Nanobody substitutions against a DUF2188 domain-containing protein

A tyrosine on a strand of the target, a DUF2188 domain-containing protein, offers its broad aromatic ring to the nanobody studied here, with a helix and a loop close by. Every structure and outcome below is computed, and none comes from a binding experiment.

Target sequence: MAAWTWRFEKADGTEVEPSLQPDEFTTQGDAESWIGEFFKELAEGGTDQVTLFEDGTKIYGPMSLHQDDPEDEPEV

Starting nanobody: QLQLVESGGGLVQAGGSLRLSCTASGSYTSAGWFRQGPGKEREFVAVIIVAIGMTVYVDSVKGRFTISRDNAKNTLYLQMNSLKSEDTAVYYCAARTRDSYGFAYWGKGTRVTVSS

Structure prediction before any mutation:
């Protein structure tokens, strides 16, 4: 079973110690839900962006924690 | 099993635009676009995390590409503007469902060629 982890970064990609340190997650869904719950606290604590890994393989990122409103994305 | 069908690829001149579409046969909780260029490893391009309403882009496409979704049509889009020759790749739609371990469902891909 793979481990899903977040790398916590400043905007320039430099790794930082986050204000909240999660354990490894067993699913991608749990990792994503955790970010959704805590991204504001992480941002206030000095984390600007996160990158998702599965067993050390980058899945996506960096994802900004400073997103305003996803419904403002252009559709039409 | 979730099926994903991409469309919208083709040949375009640098500076041009294309919109890729990906129609899904069922629900997903995360979905996105990945690409594999000639002689390169597959890389993520853009992902939308439906449950938390967040998006993420690879840095090389920020400001040029926009991921979006039409819930009524169960269709994911990638609007690609200001295309560069470096964007030439096969583009894959991929999705994660609530019950899948990760991005477990992949389309067959649609080829995008950007000529200079």
């Amino acid at each position: 079973m793979a481990a899903w982890t977040w790398r916590f970064e400043k905007a320039d990609g430099t790794e930082v110690e986050p204000s909240l340190q999660p354990d490894e997650f067993t699913t991608q869904g749990d990792a994503e839900s955790w970010i959704g719950e805590f991204f504001k606290e992480l941002a206030e604590g000095g984390t600007d962006q996160v990158t998702l890994f599965e067993d050390g393989t980058k899945i996506y990122g960096p994802m900004s924690l400073h997103q305003d409103d996803p419904e403002d994305e252009p559709e039409v | 099993q979730l099926q994903l069908v991409e469309s919208g690829g083709g040949l375009v001149q640098a500076g041009g635009s294309l919109r890729l579409s990906c129609t899904a046969s069922g629900s997903y909780t995360s979905a996105g676009w990945f690409r594999q260029g000639p002689g390169k490893e597959r890389e993520f391009v853009a992902v939308i995390i439906v449950a938390i309403g967040m998006t993420v882009y690879v840095d090389s496409v920020k400001g040029r590409f926009t991921i979006s979704r039409d819930n009524a049509k169960n269709t994911l889009y990638l609007q690609m503007n200001s295309l560069k020759s470096e964007d030439t790749a096969v583009y894959y739609c991929a999705a994660r469902t609530r019950d899948s371990y990760g991005f477990a469902y992949w389309g067959k891909g649609t080829r995008v060629t950007v000529s200079s």

Numbering runs sequentially along each chain and follows no antibody scheme. The tyrosine is target Y60. Substitutions are always in the binder, and each design is compared with the baseline, the best design so far.

What happens when the starting nanobody receives V47→E and Y101→I?

Prediction: The effect is strongly negative, and neither substitution is kept. In the baseline, framework residue V47 rests against target Y60, while Y101 in the binder's CDR3 loop touches target M1 and A2 and hydrogen-bonds to the A2 backbone. The new design cannot be placed reliably on the target. Burying a charge beside Y60 may be costly, but the two substitutions cannot be judged separately.

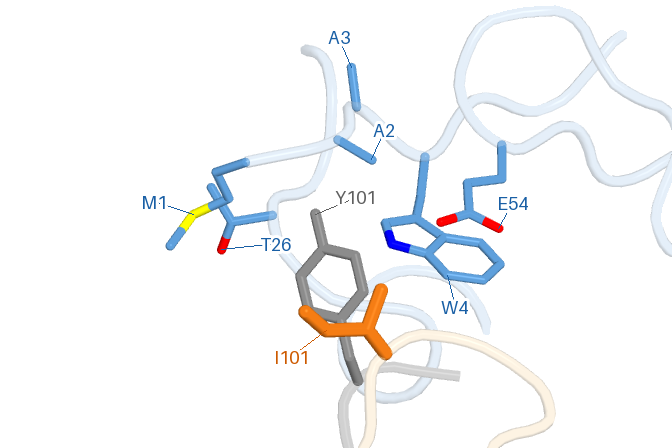
Y101→I laid onto the earlier pose, with the old side chain gray, the new one orange and target residues, including M1, A2 and W4, blue. These views use one predicted model apiece and draw its polar contacts as dashes; the text counts only contacts that most of the models share.

How does I52→V, in CDR2, affect the design?

Prediction: The effect is neutral, so I52 stays. Valine is one carbon smaller but still lies against G36 in the target helix, where the absence of a side chain allows a close approach. Binder I49 loses contact with target Y60, apparently at little cost.

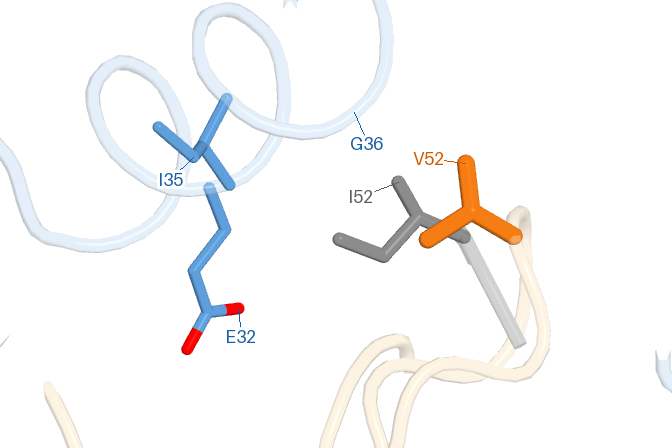
I52→V beside target E32, I35 and G36.

What follows from G102→W in CDR3?

Prediction: A large negative effect leaves the baseline unchanged. Binder G102 only grazes target W4 and Q28, and with tryptophan there is no dependable model of the complex. The large ring may not fit, or the loop may need a backbone shape that glycine adopts most easily.

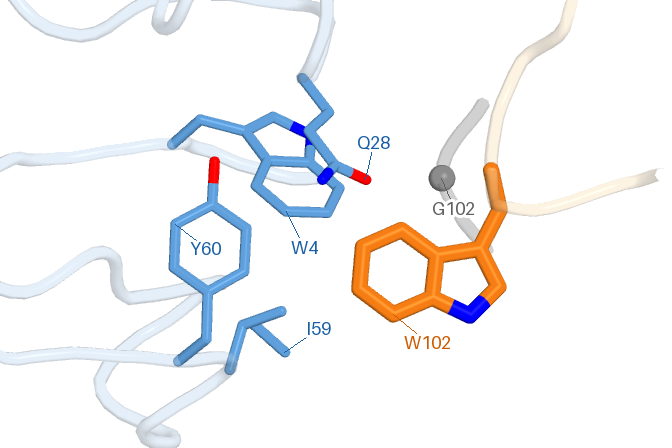
G102→W with target W4, Q28, I59 and Y60.

What does T55→V do in CDR2?

Prediction: It makes essentially no difference, and T55 is retained. Both residues hydrogen-bond to target Q67 through their backbone, which probably explains why exchanging a side-chain hydroxyl for a methyl is tolerated in this baseline.

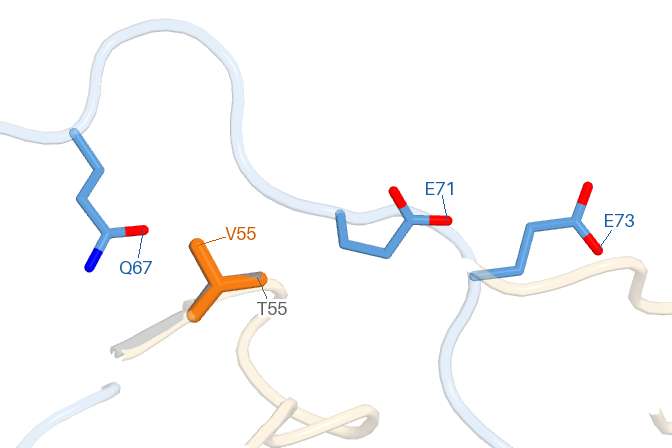
T55→V near target Q67, E71 and E73.

How does a design with I49→L and F103→H fare?

Prediction: The pair has a strongly negative effect and is dropped. Binder I49 normally sits against target E32, Y60 and M63, and binder F103 against target Q28, I59 and Y60. After the change, no reliable binding arrangement emerges. Leucine branches differently and histidine is more polar than phenylalanine, so either could disturb the packing around the target tyrosine.

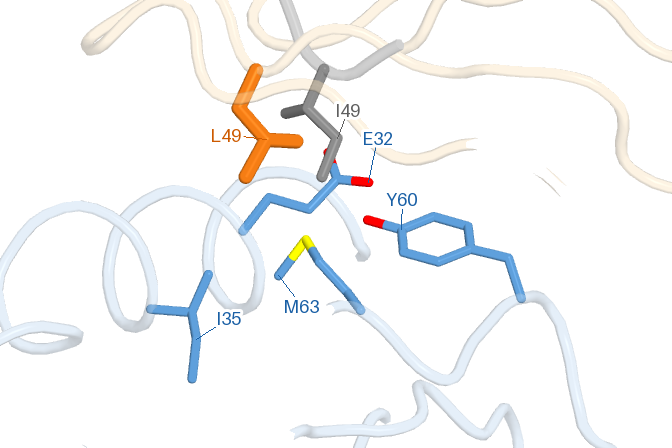
I49→L among target E32, I35, Y60 and M63.

What is the result of combining I52→Y with M54→I?

Prediction: The result is negative, and the baseline stands. Binder Y52 keeps the contact with target G36 and adds a hydrogen bond to the backbone of target S33. However, where binder M54 reaches target F39, M63, L65 and Q67, isoleucine reaches only M63 and Q67. The binder shifts, and its I49 parts from target Y60 and M63. The lost packing plausibly outweighs the new bond.

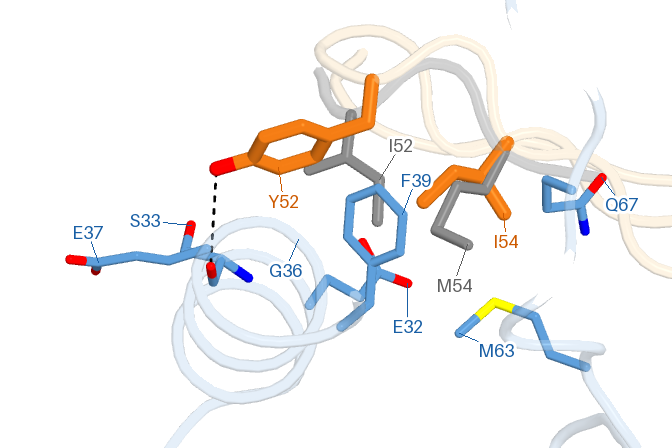
M54→I and I52→Y with target S33, G36, F39, M63 and Q67.

What happens with M54→F alone?

Prediction: The effect is positive, and this design becomes the baseline. Phenylalanine keeps methionine's contacts with target F39, M63, L65 and Q67 and extends to D68. A broad, rigid ring probably fills this largely nonpolar patch between helix and loop better than a flexible chain does. Elsewhere, binder T55 gains another hydrogen bond to target Q67, binder R96 meets target G29, and binder Y101 hydrogen-bonds to target W4. Binder I49 loses touch with target Y60.

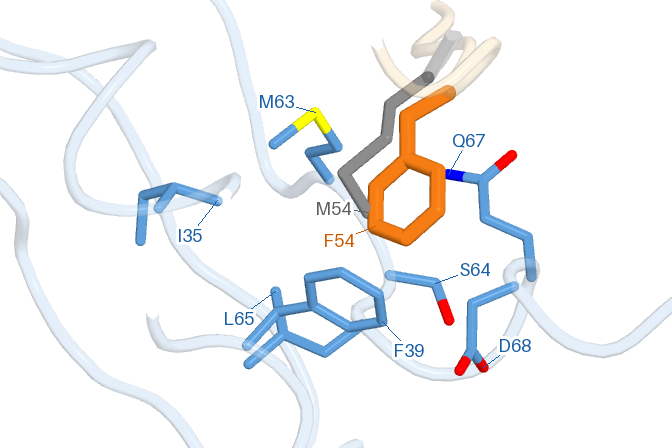
M54→F beside target F39, M63, L65, Q67 and D68.

How do R98→V and Y101→D, both in CDR3, change the picture?

Prediction: Together they have a positive effect, and both carry forward. Neither arginine nor valine at binder position 98 holds a lasting contact with the target. Binder Y101 lies against target W4 and hydrogen-bonds to target W4 and E54, whereas aspartate merely brushes target T27. Binder R96 also loses target G29. These contacts do not explain the gain, and neither substitution can be credited alone.

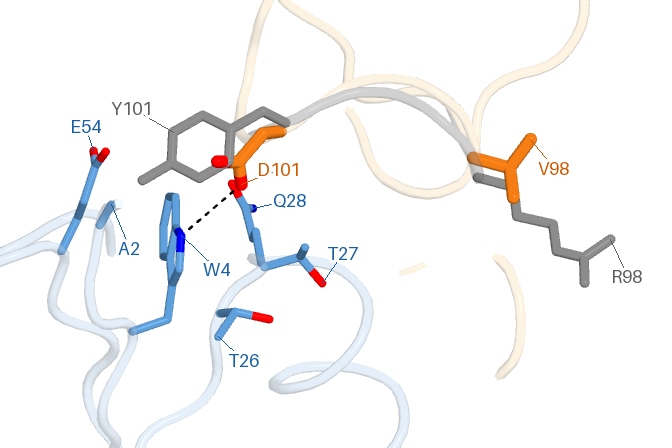
Y101→D and R98→V with target W4, T27, Q28 and E54.

What comes of F54→M together with T55→S?

Prediction: The effect is negative by a wide margin, so F54 and T55 remain. Methionine touches target F39, M63 and Q67 but misses L65 and D68. Serine keeps the backbone hydrogen bond to target Q67 and loses the additional one. The binder shifts, with its I49 regaining target Y60. Losing the ring fits the earlier comparison at position 54, though serine may share the blame.

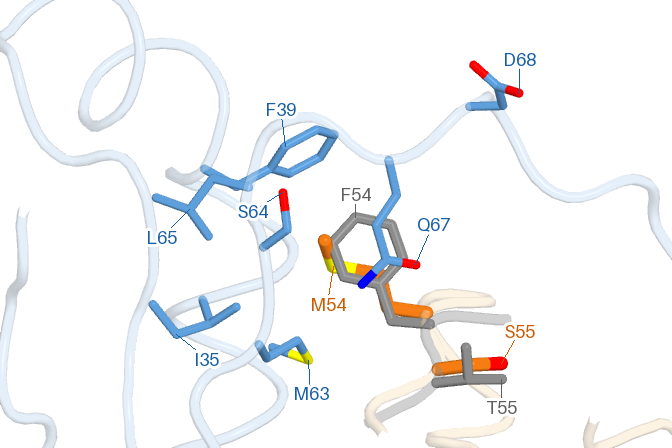
F54→M and T55→S near target F39, M63, L65, Q67 and D68.

And what about F54→N by itself?

Prediction: Its effect is strongly negative, and it is not adopted. Of the target residues that phenylalanine covers, asparagine retains only M63. Binder T55 also loses its hydrogen bonds to target Q67, although binder I49 regains target Y60. A small polar amide seems a poor match for this patch, and the ring may also help hold its neighbor against the target loop.

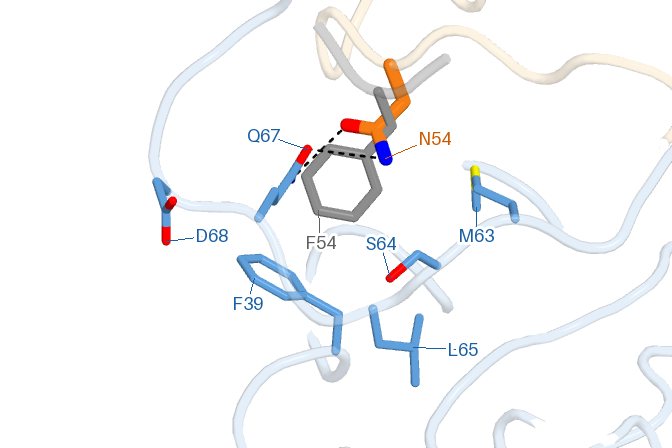
F54→N with target F39, M63, L65 and Q67.

How does the design respond to R96→T and D101→Y?

Prediction: The response is positive, giving a new baseline. Binder R96 lies against target Q28 and forms a salt bridge with target E32, while threonine only skims Q28. At binder position 101, aspartate's faint contact with target T27 becomes full packing by tyrosine, plus a hydrogen bond between its backbone and that of target Q28. Tyrosine thus returns with different partners. The shorter residue at 96 may let CDR3 settle differently, but neither substitution is tested alone.

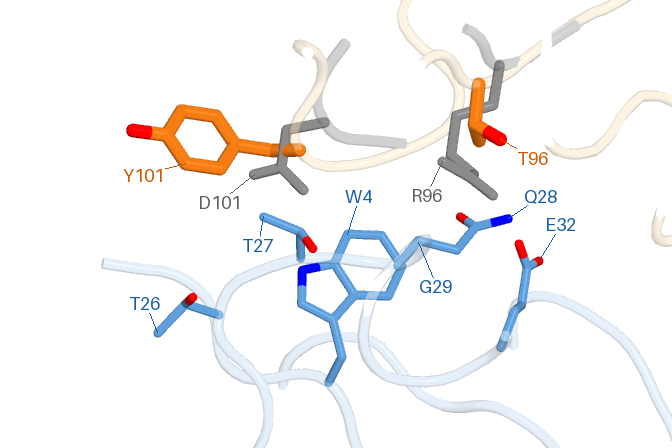
D101→Y and R96→T beside target T27, Q28, G29 and E32.

What does V47→W do on the framework surface?

Prediction: It has a negative effect, and valine is kept. Tryptophan still contacts target Y60 and adds a hydrogen bond to target E32. Yet binder F44 loses target G61, binder F103 loses target Q28, and the backbone bond from binder Y101 to Q28 disappears. The bulky ring probably makes its new bond at the expense of the surrounding fit.

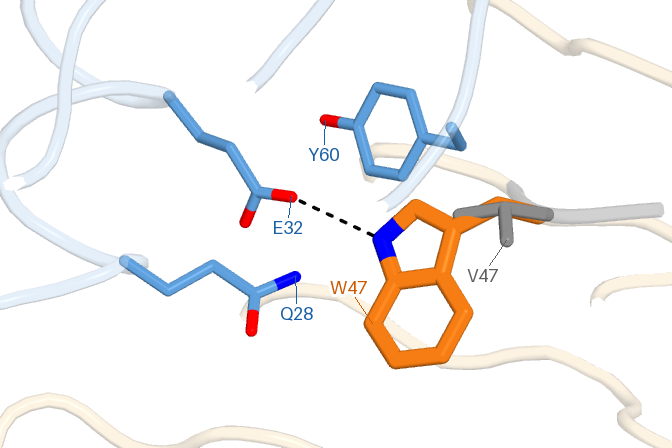
V47→W with target Q28, E32 and Y60.

What is expected from S30→G, in CDR1, combined with G102→A?

Prediction: A strongly negative effect rules out the pair. Glycine removes the hydrogen bond from binder S30 to target E32, while alanine presses against target W4, which G102 hardly reaches. The backbone bond with target Q28 moves from binder Y101 to S100, and the Y101 backbone bonds to target W4 instead. Binder I52 gains target F39, and binder F44 loses target G61. The missing hydroxyl, the rearranged loop or both could be responsible.

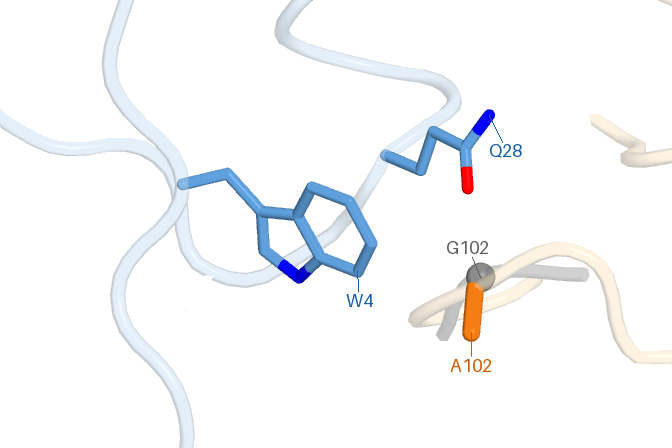
G102→A next to target W4 and Q28.

How do the adjacent substitutions G102→K and F103→I perform?

Prediction: Their effect is large and negative, and the baseline holds. Lysine finds no stable partner on the target. Isoleucine touches target W4 and E54 in place of phenylalanine's partners, target Q28, I59 and Y60. Binder Y101 loses its backbone bond to target Q28 and binder F44 loses target G61, although binder I52 gains target F39. CDR3 appears to be displaced, by one substitution or both.

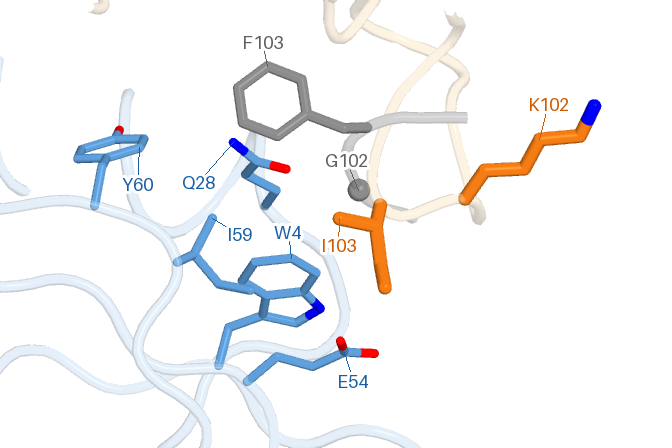
F103→I and G102→K among target W4, Q28, E54, I59 and Y60.

What is the effect of V56→L, just after CDR2?

Prediction: It is strongly negative, so V56 stays. Leucine touches the same target residues as valine: Y60, G61 and M63. Binder I49 gains target Y60 and binder I52 gains target F39, but binder F44 parts from target G61 and binder Y101 loses its backbone bond to target Q28. This suggests a space so snug that an extra carbon unsettles distant parts of the interface.

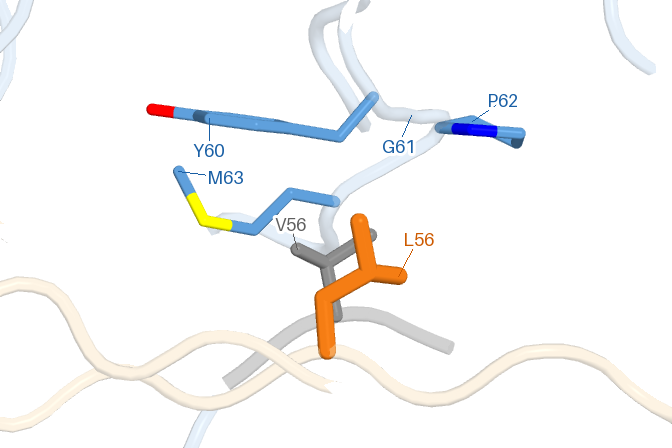
V56→L beside target Y60, G61, P62 and M63.

What happens when F54→L is paired with G102→F?

Prediction: The effect is heavily negative, and neither is retained. In the baseline, binder F54 covers the patch around target F39 and M63, and binder G102 lies just within reach of target W4 and Q28. The new design has no trustworthy placement, so its contacts cannot be read. Removing the ring at 54 and adding bulk at 102 are both plausible causes, given the single substitutions at those positions.

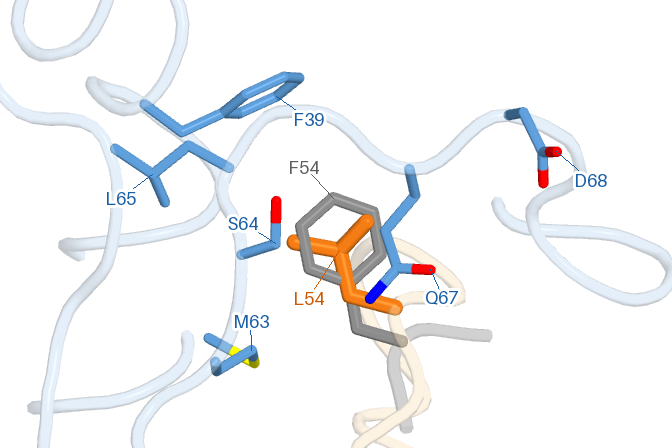
F54→L with target F39, M63, L65, Q67 and D68.

The best design overall is the baseline established by R96→T and D101→Y. It differs from the start by M54→F, R96→T and R98→V, with position 101 back at tyrosine. Its predicted advantage over the start is large, and its interface is modelled with confidence.

Final nanobody: QLQLVESGGGLVQAGGSLRLSCTASGSYTSAGWFRQGPGKEREFVAVIIVAIGFTVYVDSVKGRFTISRDNAKNTLYLQMNSLKSEDTAVYYCAATTVDSYGFAYWGKGTRVTVSS

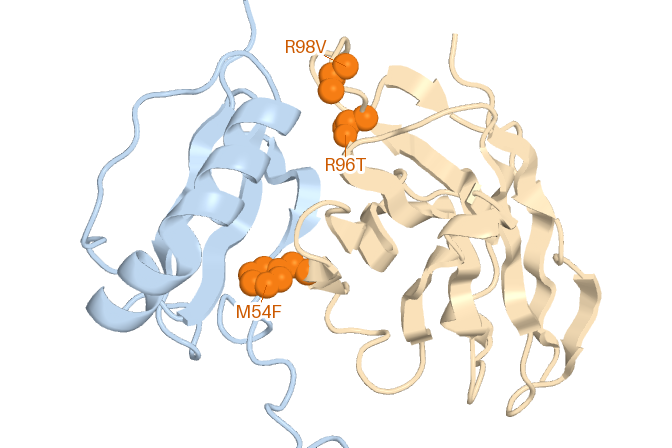
The whole final complex, with the target pale blue, the binder pale orange and the side chains that differ from the start as orange spheres.

Against this target, the predictions favor a closely fitted nonpolar surface around target Y60, G61 and M63, made of the binder's aromatic F44 and F103 and its compact, branched V47, I49 and V56. They also favor phenylalanine at binder position 54, spanning target F39 and the loop residues M63, L65, Q67 and D68. Binder position 52 accepts isoleucine or valine against target G36. Hydrogen bonds frame this core, linking binder S30 to target E32, binder T55 to target Q67, and the binder Y101 backbone to target Q28. The favored CDR3 combines Y101 with T96 and V98 and does without the salt bridge to target E32.

The predictions argue against enlarging the binder's valines at 47 and 56, putting a small polar residue at 54, or adding bulk at G102. Every design that replaces binder S30, I49 or F103 also fares poorly, though always with a second substitution present. An added hydrogen bond is not expected to help if it costs the packing around it.